Side-chain swaps in a minibinder against a bacterial DUF1016 domain-containing protein

The target, a DUF1016 domain-containing protein, has the sequence: MKEITQPEETNFYSEIKKILASAKTKVNSVVNSAMVEAYWSIGKRIVEEEQKGEAKAKYGSFLIKELSIQLTEEFGRGFSIAIIKNFRQFYLTYSSDESTIQKSYTLCSQLTWSHNRRIMRVTDPKARWYYLEESLNQN

The starting binder is: MTEFEAEQILLEVEEEFVDAAEKHGRLERLSGYLSELASTALAEGLSVEETFRKIRREGREFIEAIESQ

This is the structural model for those sequences.
């Protein structure tokens, strides 16, 4: 039982470490996906609320400002006016084409927010779609 | 600190530096670096404010380093 050097046990520990590292990566991926889905859903809900006040452009500005204050108070960092506008733009970027909106949601949820933020700034819809698919193939 | 709070810190800090990082083609490296720092801070049980200050400082230093090249 007691041996000074056991190459098989060294490989064994290395394999166990790889399993744990893979699990840690998966946990991070799940958290990221959940947050990206939340950001999309927040953006969608903002757009829906703005549509209720369609004729009142200042209502939209007031809405985002009040949301920033309330979310910051309750949840803390990450809800500046600029960030909430990014959530709104995230949804708007993909919502104009109803035939692809569900696929867009699914694909975007597999990317980090940073990747999504970069891609959503691409103005040409065909280029944006190309980059969305390329990011998933290359991570 | 919770995973939710860590994600919101990353969201805020990355937004502060995203334009500079993208200008130099380093956004993915910045994002990965800060994410690793947040994971470490979470595992070490750092407070939200300690984590924010550390990550923001590291983000600023990262940008200063690439701009000095």
């Amino acid at each position: 039982m007691k041996e000074i050097t056991q190459p098989e046990e060294t490989n064994f520990y290395s394999e166990i470490k790889k399993i744990l590292a893979s699990a840690k990566t998966k946990v991070n991926s799940v958290v990221n996906s959940a947050m990206v889905e939340a950001y999309w859903s927040i953006g969608k809900r903002i757009v829906e609320e703005e549509q209720k006040g369609e004729a009142k452009a200042k209502y939209g500005s007031f809405l985002i400002k009040e949301l920033s204050i309330q979310l910051t108070e309750e949840f803390g960092r990450g809800f500046s006016i600029a960030i909430i506008k990014n959530f709104r733009q995230f949804y708007l970027t993909y919502s104009s084409d109803e035939s692809t909106i569900q696929k867009s949601y699914t694909l975007c949820s597999q990317l980090t927010w940073s990747h999504n933020r970069r891609i959503m700034r691409v103005t040409d819809p065909k280029a944006r779609w190309y980059y969305l698919e390329e990011s998933l193939n290359q991570n | 600190m919770t995973e939710f709070e860590a994600e919101q810190i990353l969201l805020e800090v990355e937004e502060e530096f995203v334009d500079a990082a993208e200008k130099h083609g380093r956004l993915e490296r910045l994002s990965g670096y800060l994410s690793e720092l947040a994971s470490t801070a979470l595992a070490e049980g750092l407070s939200v404010e300690e984590t924010f200050r550390k990550i923001r400082r590291e983000g600023r230093e990262f940008i200063e380093a690439i701009e000095s090249q």

All structures and effects on binding described here are computed, and none has been tested by experiment.

The first mutant combines E7Y, L11I and H24Y in binder helix 1. Glu7 lies against target Val31 and Met35, Leu11 sits among target Tyr39, Gly78, Ile83, Phe87 and Trp113, and His24 has no consistent partner. The predicted effect is strongly negative. No reliable complex emerges, so the loss cannot be traced to one swap, and the starting design remains the incumbent.

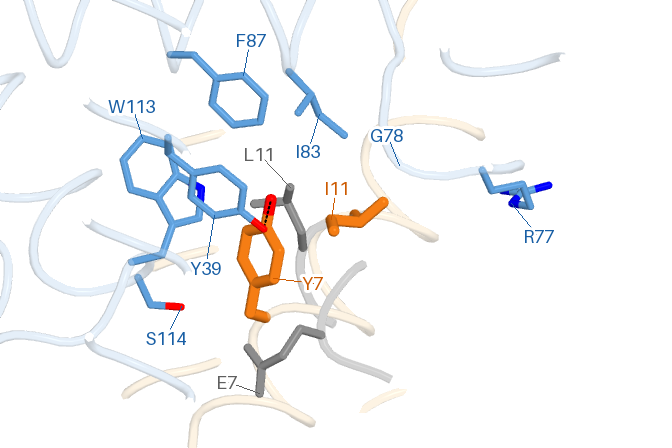
L11I and E7Y near target Tyr39, Ile83 and Trp113, with old side chains gray, new ones orange and target residues blue. Dashes in these pictures mark polar contacts in a single prediction; the description keeps to bonds found in a majority of the models.

Q8R, E15A and E22D also fall in helix 1. Gln8 hydrogen-bonds to target Tyr39 and the Arg77 backbone and touches Phe79. Glu15 engages target Ile83, Asn86 and Arg117, while Glu22 meets target Arg118. This mutant scores far below the incumbent, with no dependable binding mode. Removing an acid and adding a base plausibly suits this arginine-rich surface poorly.

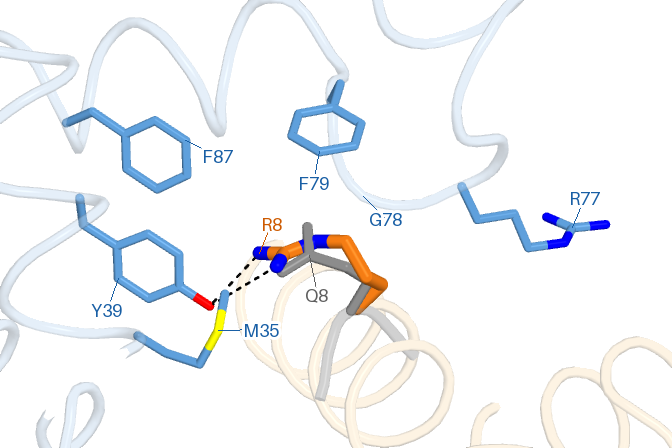
Q8R near target Tyr39, Arg77 and Phe79.

E7F is joined by E14Q in helix 1 and L27I in helix 2. Glu7 touches target Val31 and Met35, Glu14 hydrogen-bonds to target Ser114, and Leu27 rests on target Arg118. The set is predicted to be damaging and is dropped. Phe7 reaches target Asn32, Met35 and Tyr39, and the other two positions keep their partners, so the contacts offer no clear explanation.

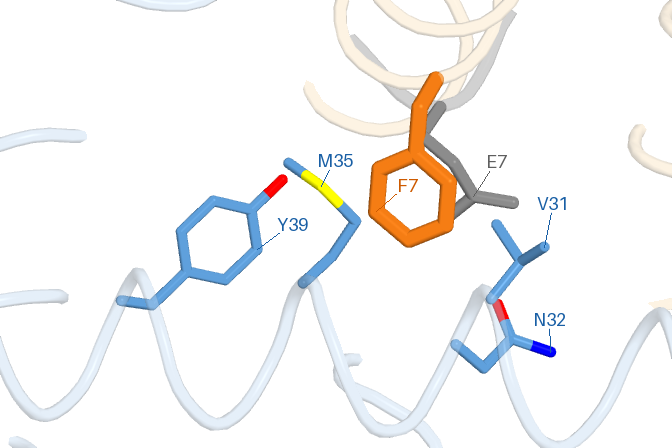
E7F beside target Val31, Asn32, Met35 and Tyr39.

Q8E, E22D and E28D alter the Gln8 contact with target Tyr39 and two glutamates facing target Arg118, of which Glu28, in helix 2, forms a salt bridge and also hydrogen-bonds to target His115. The predicted effect is large and negative, and the binder's placement is uncertain. Glutamate lacks glutamine's hydrogen-bond donor, and the shorter aspartates may not reach the arginine.

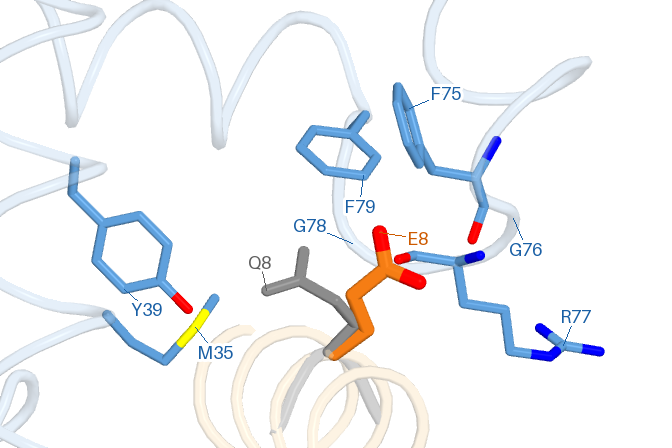
Q8E, overlaid on the earlier pose, near target Tyr39, Arg77 and Phe79.

Q8R returns with S31V and S39A in helix 2. Gln8 bonds to target Tyr39, Ser31 hydrogen-bonds to target Ser114, and Ser39 only grazes target Asn28. The mutant scores well below the incumbent and yields no trustworthy complex. Valine cannot reproduce the serine's hydrogen bond, and arginine may be too long for position 8.

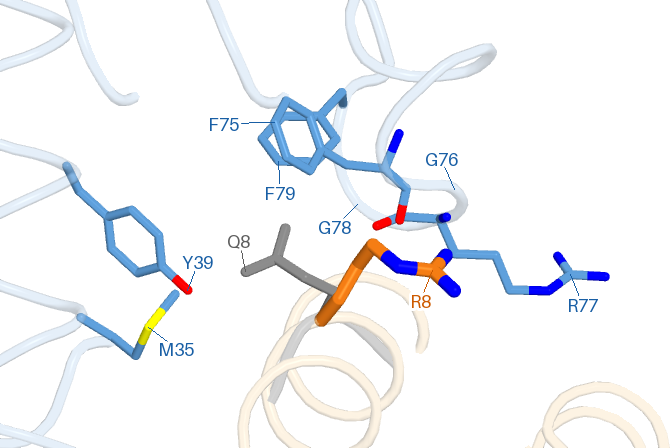
Q8R, overlaid on the earlier pose, near target Met35, Tyr39 and Phe79.

E7Y, L27Y and F52W change one residue in each helix, where Glu7 meets target Val31 and Met35, Leu27 meets target Arg118, and Phe52 meets target Arg77. The combination is predicted to be advantageous and becomes the incumbent. Tyr7 lies against target Asn32, Met35, Tyr39 and Trp113 and hydrogen-bonds to Asn32. Tyr27 adds target Ser114, and Trp52 stays on Arg77. Binder Glu12 trades its Arg77 salt bridge for a hydrogen bond to target Ser80. Broader aromatic packing probably helps, though the swaps share the credit.

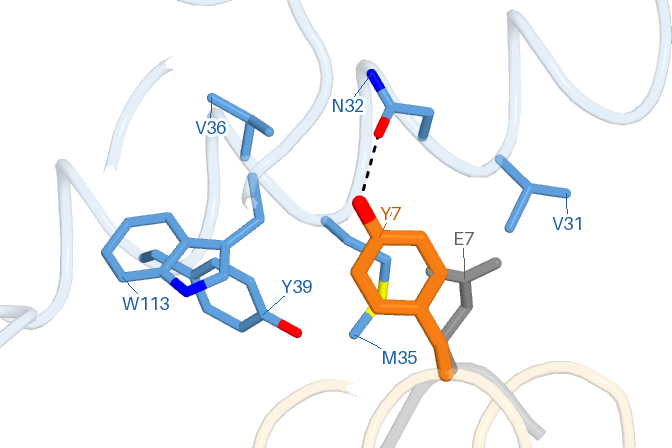
E7Y among target Asn32, Met35, Tyr39 and Trp113.

E14Q, Y27N and E49D affect the Glu14 hydrogen bond to target Ser114, the Tyr27 ring against target Ser114 and Arg118, and the salt bridge from Glu49, in helix 3, to target Arg77. The predicted effect is sharply negative, leaving no credible complex. Losing the ring and shortening the acid may both weaken contact with the arginines.

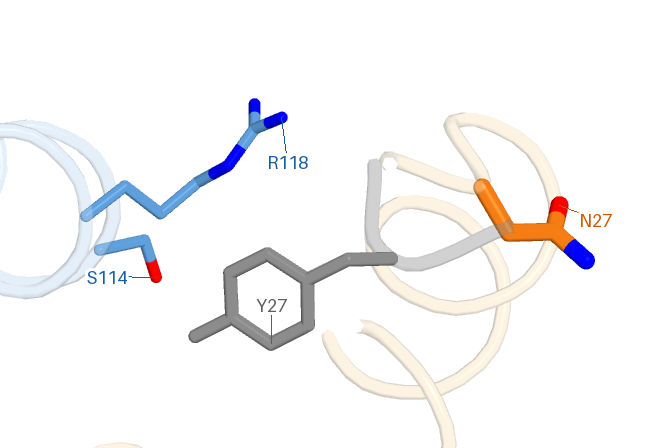
Y27N, overlaid on the earlier pose, near target Ser114 and Arg118.

E12P alone replaces a helix 1 glutamate that touches target Gly78 and hydrogen-bonds to target Ser80. It scores below the incumbent. Pro12 keeps only the Gly78 contact, and binder Phe4 loses target Phe75 and Phe79. Proline cannot make the same hydrogen bonds and probably distorts the helix.

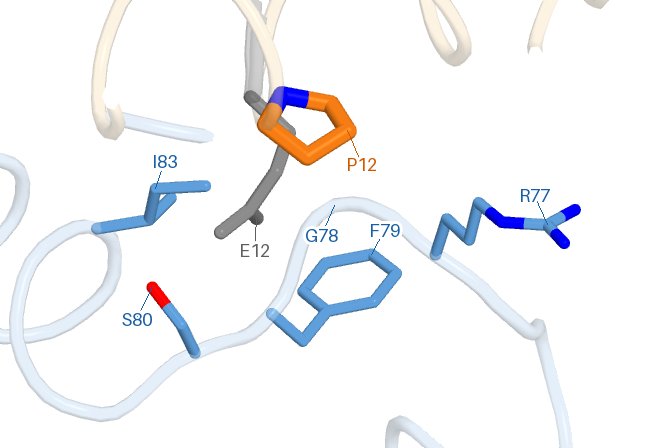
E12P beside target Gly78 and Ser80.

Q8M, E12D and E22I change three polar residues, with Gln8 bonded to target Tyr39 and the Gly78 backbone, Glu12 to target Ser80, and Glu22 now salt-bridged to target Arg118. The trio is predicted to be highly damaging, and no convincing pose results. Methionine and isoleucine cannot supply these polar contacts, which may account for the loss.

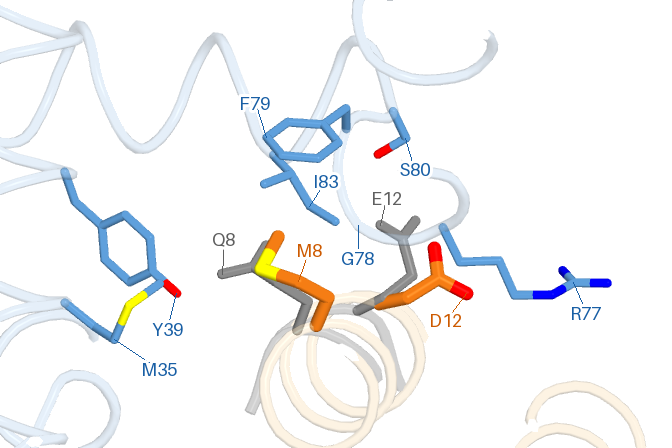
Q8M and E12D near target Tyr39, Gly78 and Ser80.

Q8R, E12M, E14D and E22R act on helix 1 residues paired with target Tyr39, Ser80, Ser114 and Arg118, respectively. The mutant scores far below the incumbent, again without a reliable pose. Its marked shift toward positive charge probably conflicts with the target's arginines.

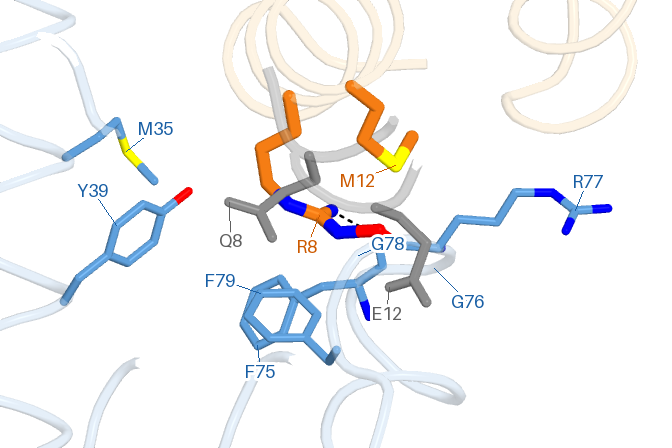
Q8R and E12M near target Tyr39, Arg77 and Gly78.

E15R reverses the charge of a residue that rests on target Ile83, hydrogen-bonds to Asn86 and forms a salt bridge with Arg117. The predicted effect is strongly negative. This swap alone leaves the complex ill defined, most likely because attraction to Arg117 turns into repulsion.

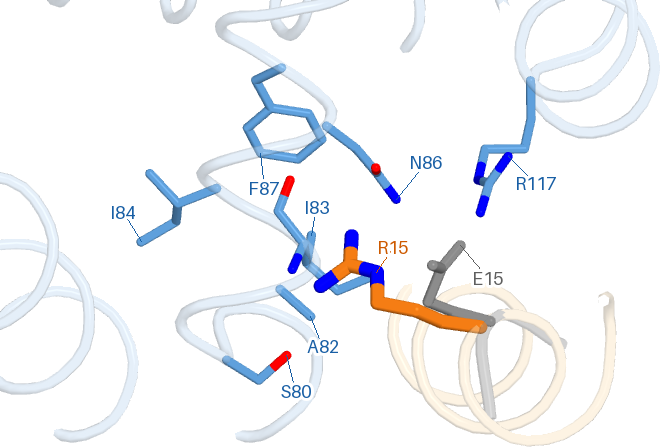
E15R, overlaid on the earlier pose, near target Ile83, Asn86 and Arg117.

L11I is now made singly, at the helix 1 leucine surrounded by target Tyr39, Ile83, Phe87 and Trp113. It scores far above the incumbent and replaces it. Ile11 has the same partners, while binder Glu3 gains target Val31, Tyr27 bonds to the target Ser114 backbone, and Glu14 loses its Ser114 bond. Isoleucine's branching nearer the backbone may fit this hydrophobic patch better. The swap also belonged to the first mutant, so its value seems to depend on its surroundings.

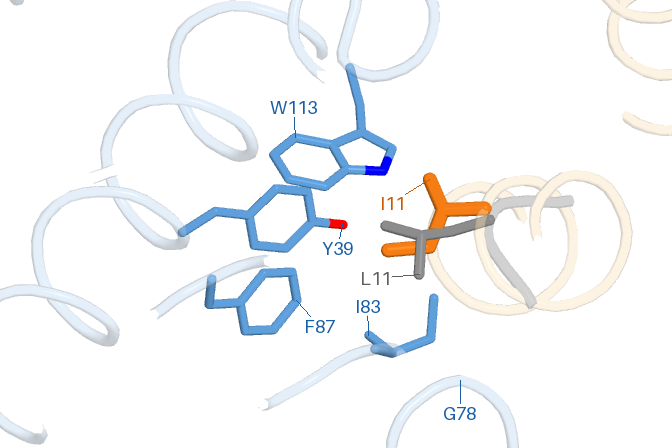
L11I among target Tyr39, Ile83, Phe87 and Trp113.

I11Y, E12M, E15D and E22A alter the isoleucine in that patch and the glutamates paired with target Ser80, Arg117 and Arg118. Together they are predicted to be severely damaging, with no dependable complex. Tyrosine may overfill the patch just as the acids are removed or shortened.

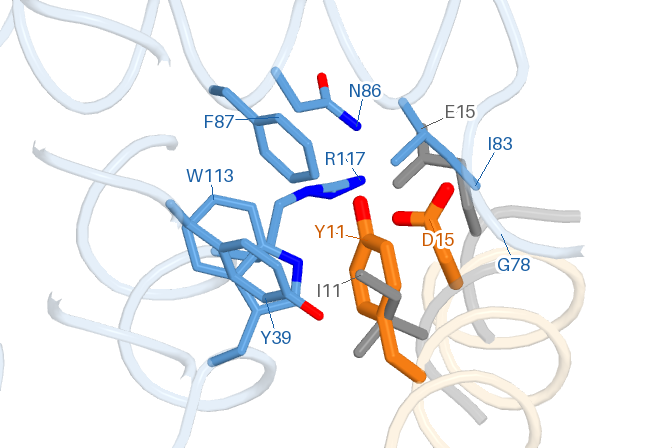
I11Y and E15D near target Phe87, Trp113 and Arg117.

L10Y changes a helix 1 leucine with no lasting target contact. The swap is predicted to be tolerated, scoring about level with the incumbent, and is not kept. Tyr10 only brushes target Ser114, and binder Glu14 regains its bond there. The position is probably too peripheral to matter much.

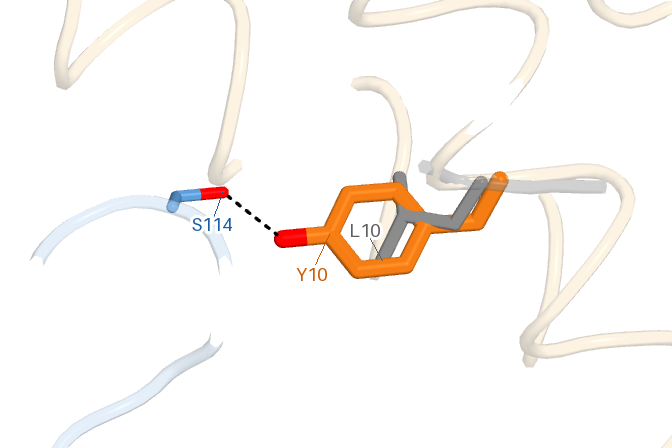
L10Y beside target Ser114.

E3T, I9V, L10Y and H24Y all lie in helix 1. Glu3 touches target Val31, Ile9 skims target Arg77, and Leu10 and His24 have no regular partners. The predicted effect is positive, and this mutant becomes the incumbent. Thr3 keeps Val31, Val9 settles against Arg77, Tyr10 grazes target Ser114, and Tyr24 remains free. Binder Glu12 recovers its Arg77 salt bridge and meets target Ile83, and Glu14 bonds to Ser114. The helix may sit slightly better, but no single swap can be credited.

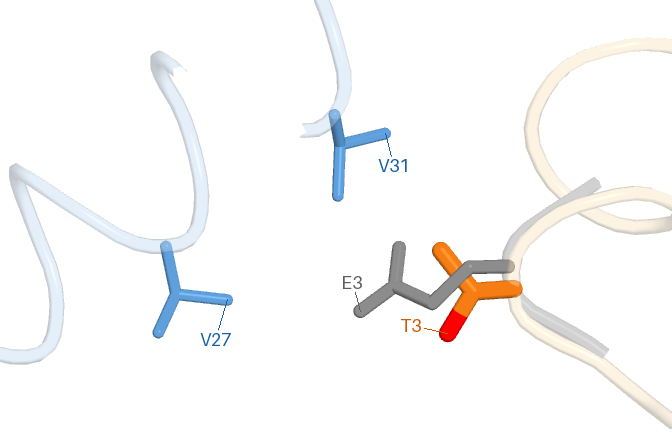
E3T near target Val27 and Val31.

E15P replaces the glutamate that engages target Ile83, Asn86 and Arg117. It scores far below the incumbent and has no well-defined pose. Like arginine at this position, proline forfeits the salt bridge, and it probably disrupts helix 1 too.

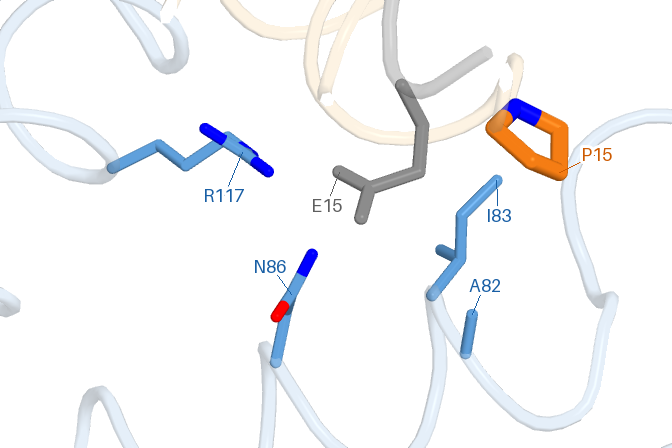
E15P, overlaid on the earlier pose, near target Ile83, Asn86 and Arg117.

Q8Y replaces the glutamine that touches target Phe79 and hydrogen-bonds to Tyr39 and the Gly78 backbone. The predicted effect is large and negative. Tyr8 lies against target Met35 and Phe79 but makes neither bond. Binder Tyr10 gains a bond to target Ser114, yet Phe4 loses target Phe75 and Phe79, and Tyr7 loses target Trp113. The ring appears to displace its neighbors while giving up the amide's bonds.

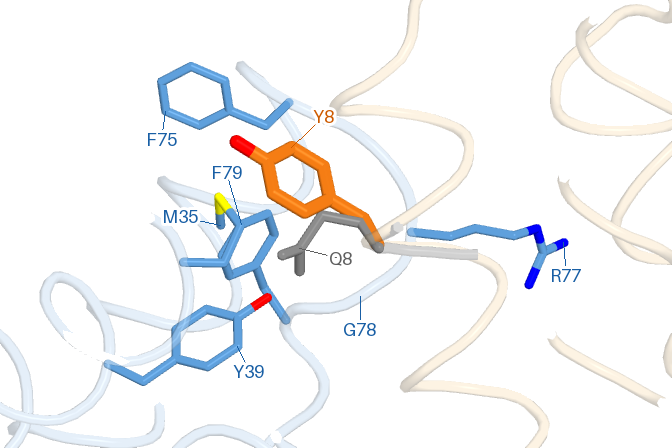
Q8Y near target Met35, Tyr39 and Phe79.

The best design carries E3T, E7Y, I9V, L10Y, L11I, H24Y, L27Y and F52W. It scores far above the start, and its interface is modeled with confidence.

Its sequence is: MTTFEAYQVYIEVEEEFVDAAEKYGRYERLSGYLSELASTALAEGLSVEETWRKIRREGREFIEAIESQ

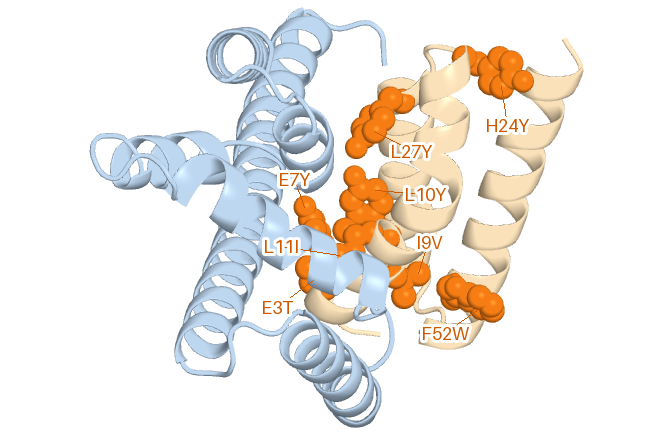
The final complex, with the target pale blue, the binder pale orange and the changed side chains as orange spheres.

The predictions favor a binder whose first helix covers the target's hydrophobic surface, with Phe4 on target Met35, Phe75 and Phe79, Tyr7 on Met35, Tyr39 and Trp113, and Ile11 on Tyr39, Phe87 and Trp113. Isoleucine at position 11 is the one gain isolated by a single swap. Between them, position 8 favors glutamine, whose amide bonds to target Tyr39 and the Gly78 backbone; every mutant lacking it scores far lower.

The target's arginines favor acids and aromatic rings. Binder Glu15 pairs with target Arg117, Glu12 and Glu49 with Arg77, and Glu22 and Glu28 with Arg118, while Trp52 and Tyr27 rest on Arg77 and Arg118, respectively. Among these, single swaps support only Glu12 and Glu15. The predictions argue against proline within helix 1, positive charge at position 15 and a bulky ring at position 8, and, less directly, against shortening the interface glutamates.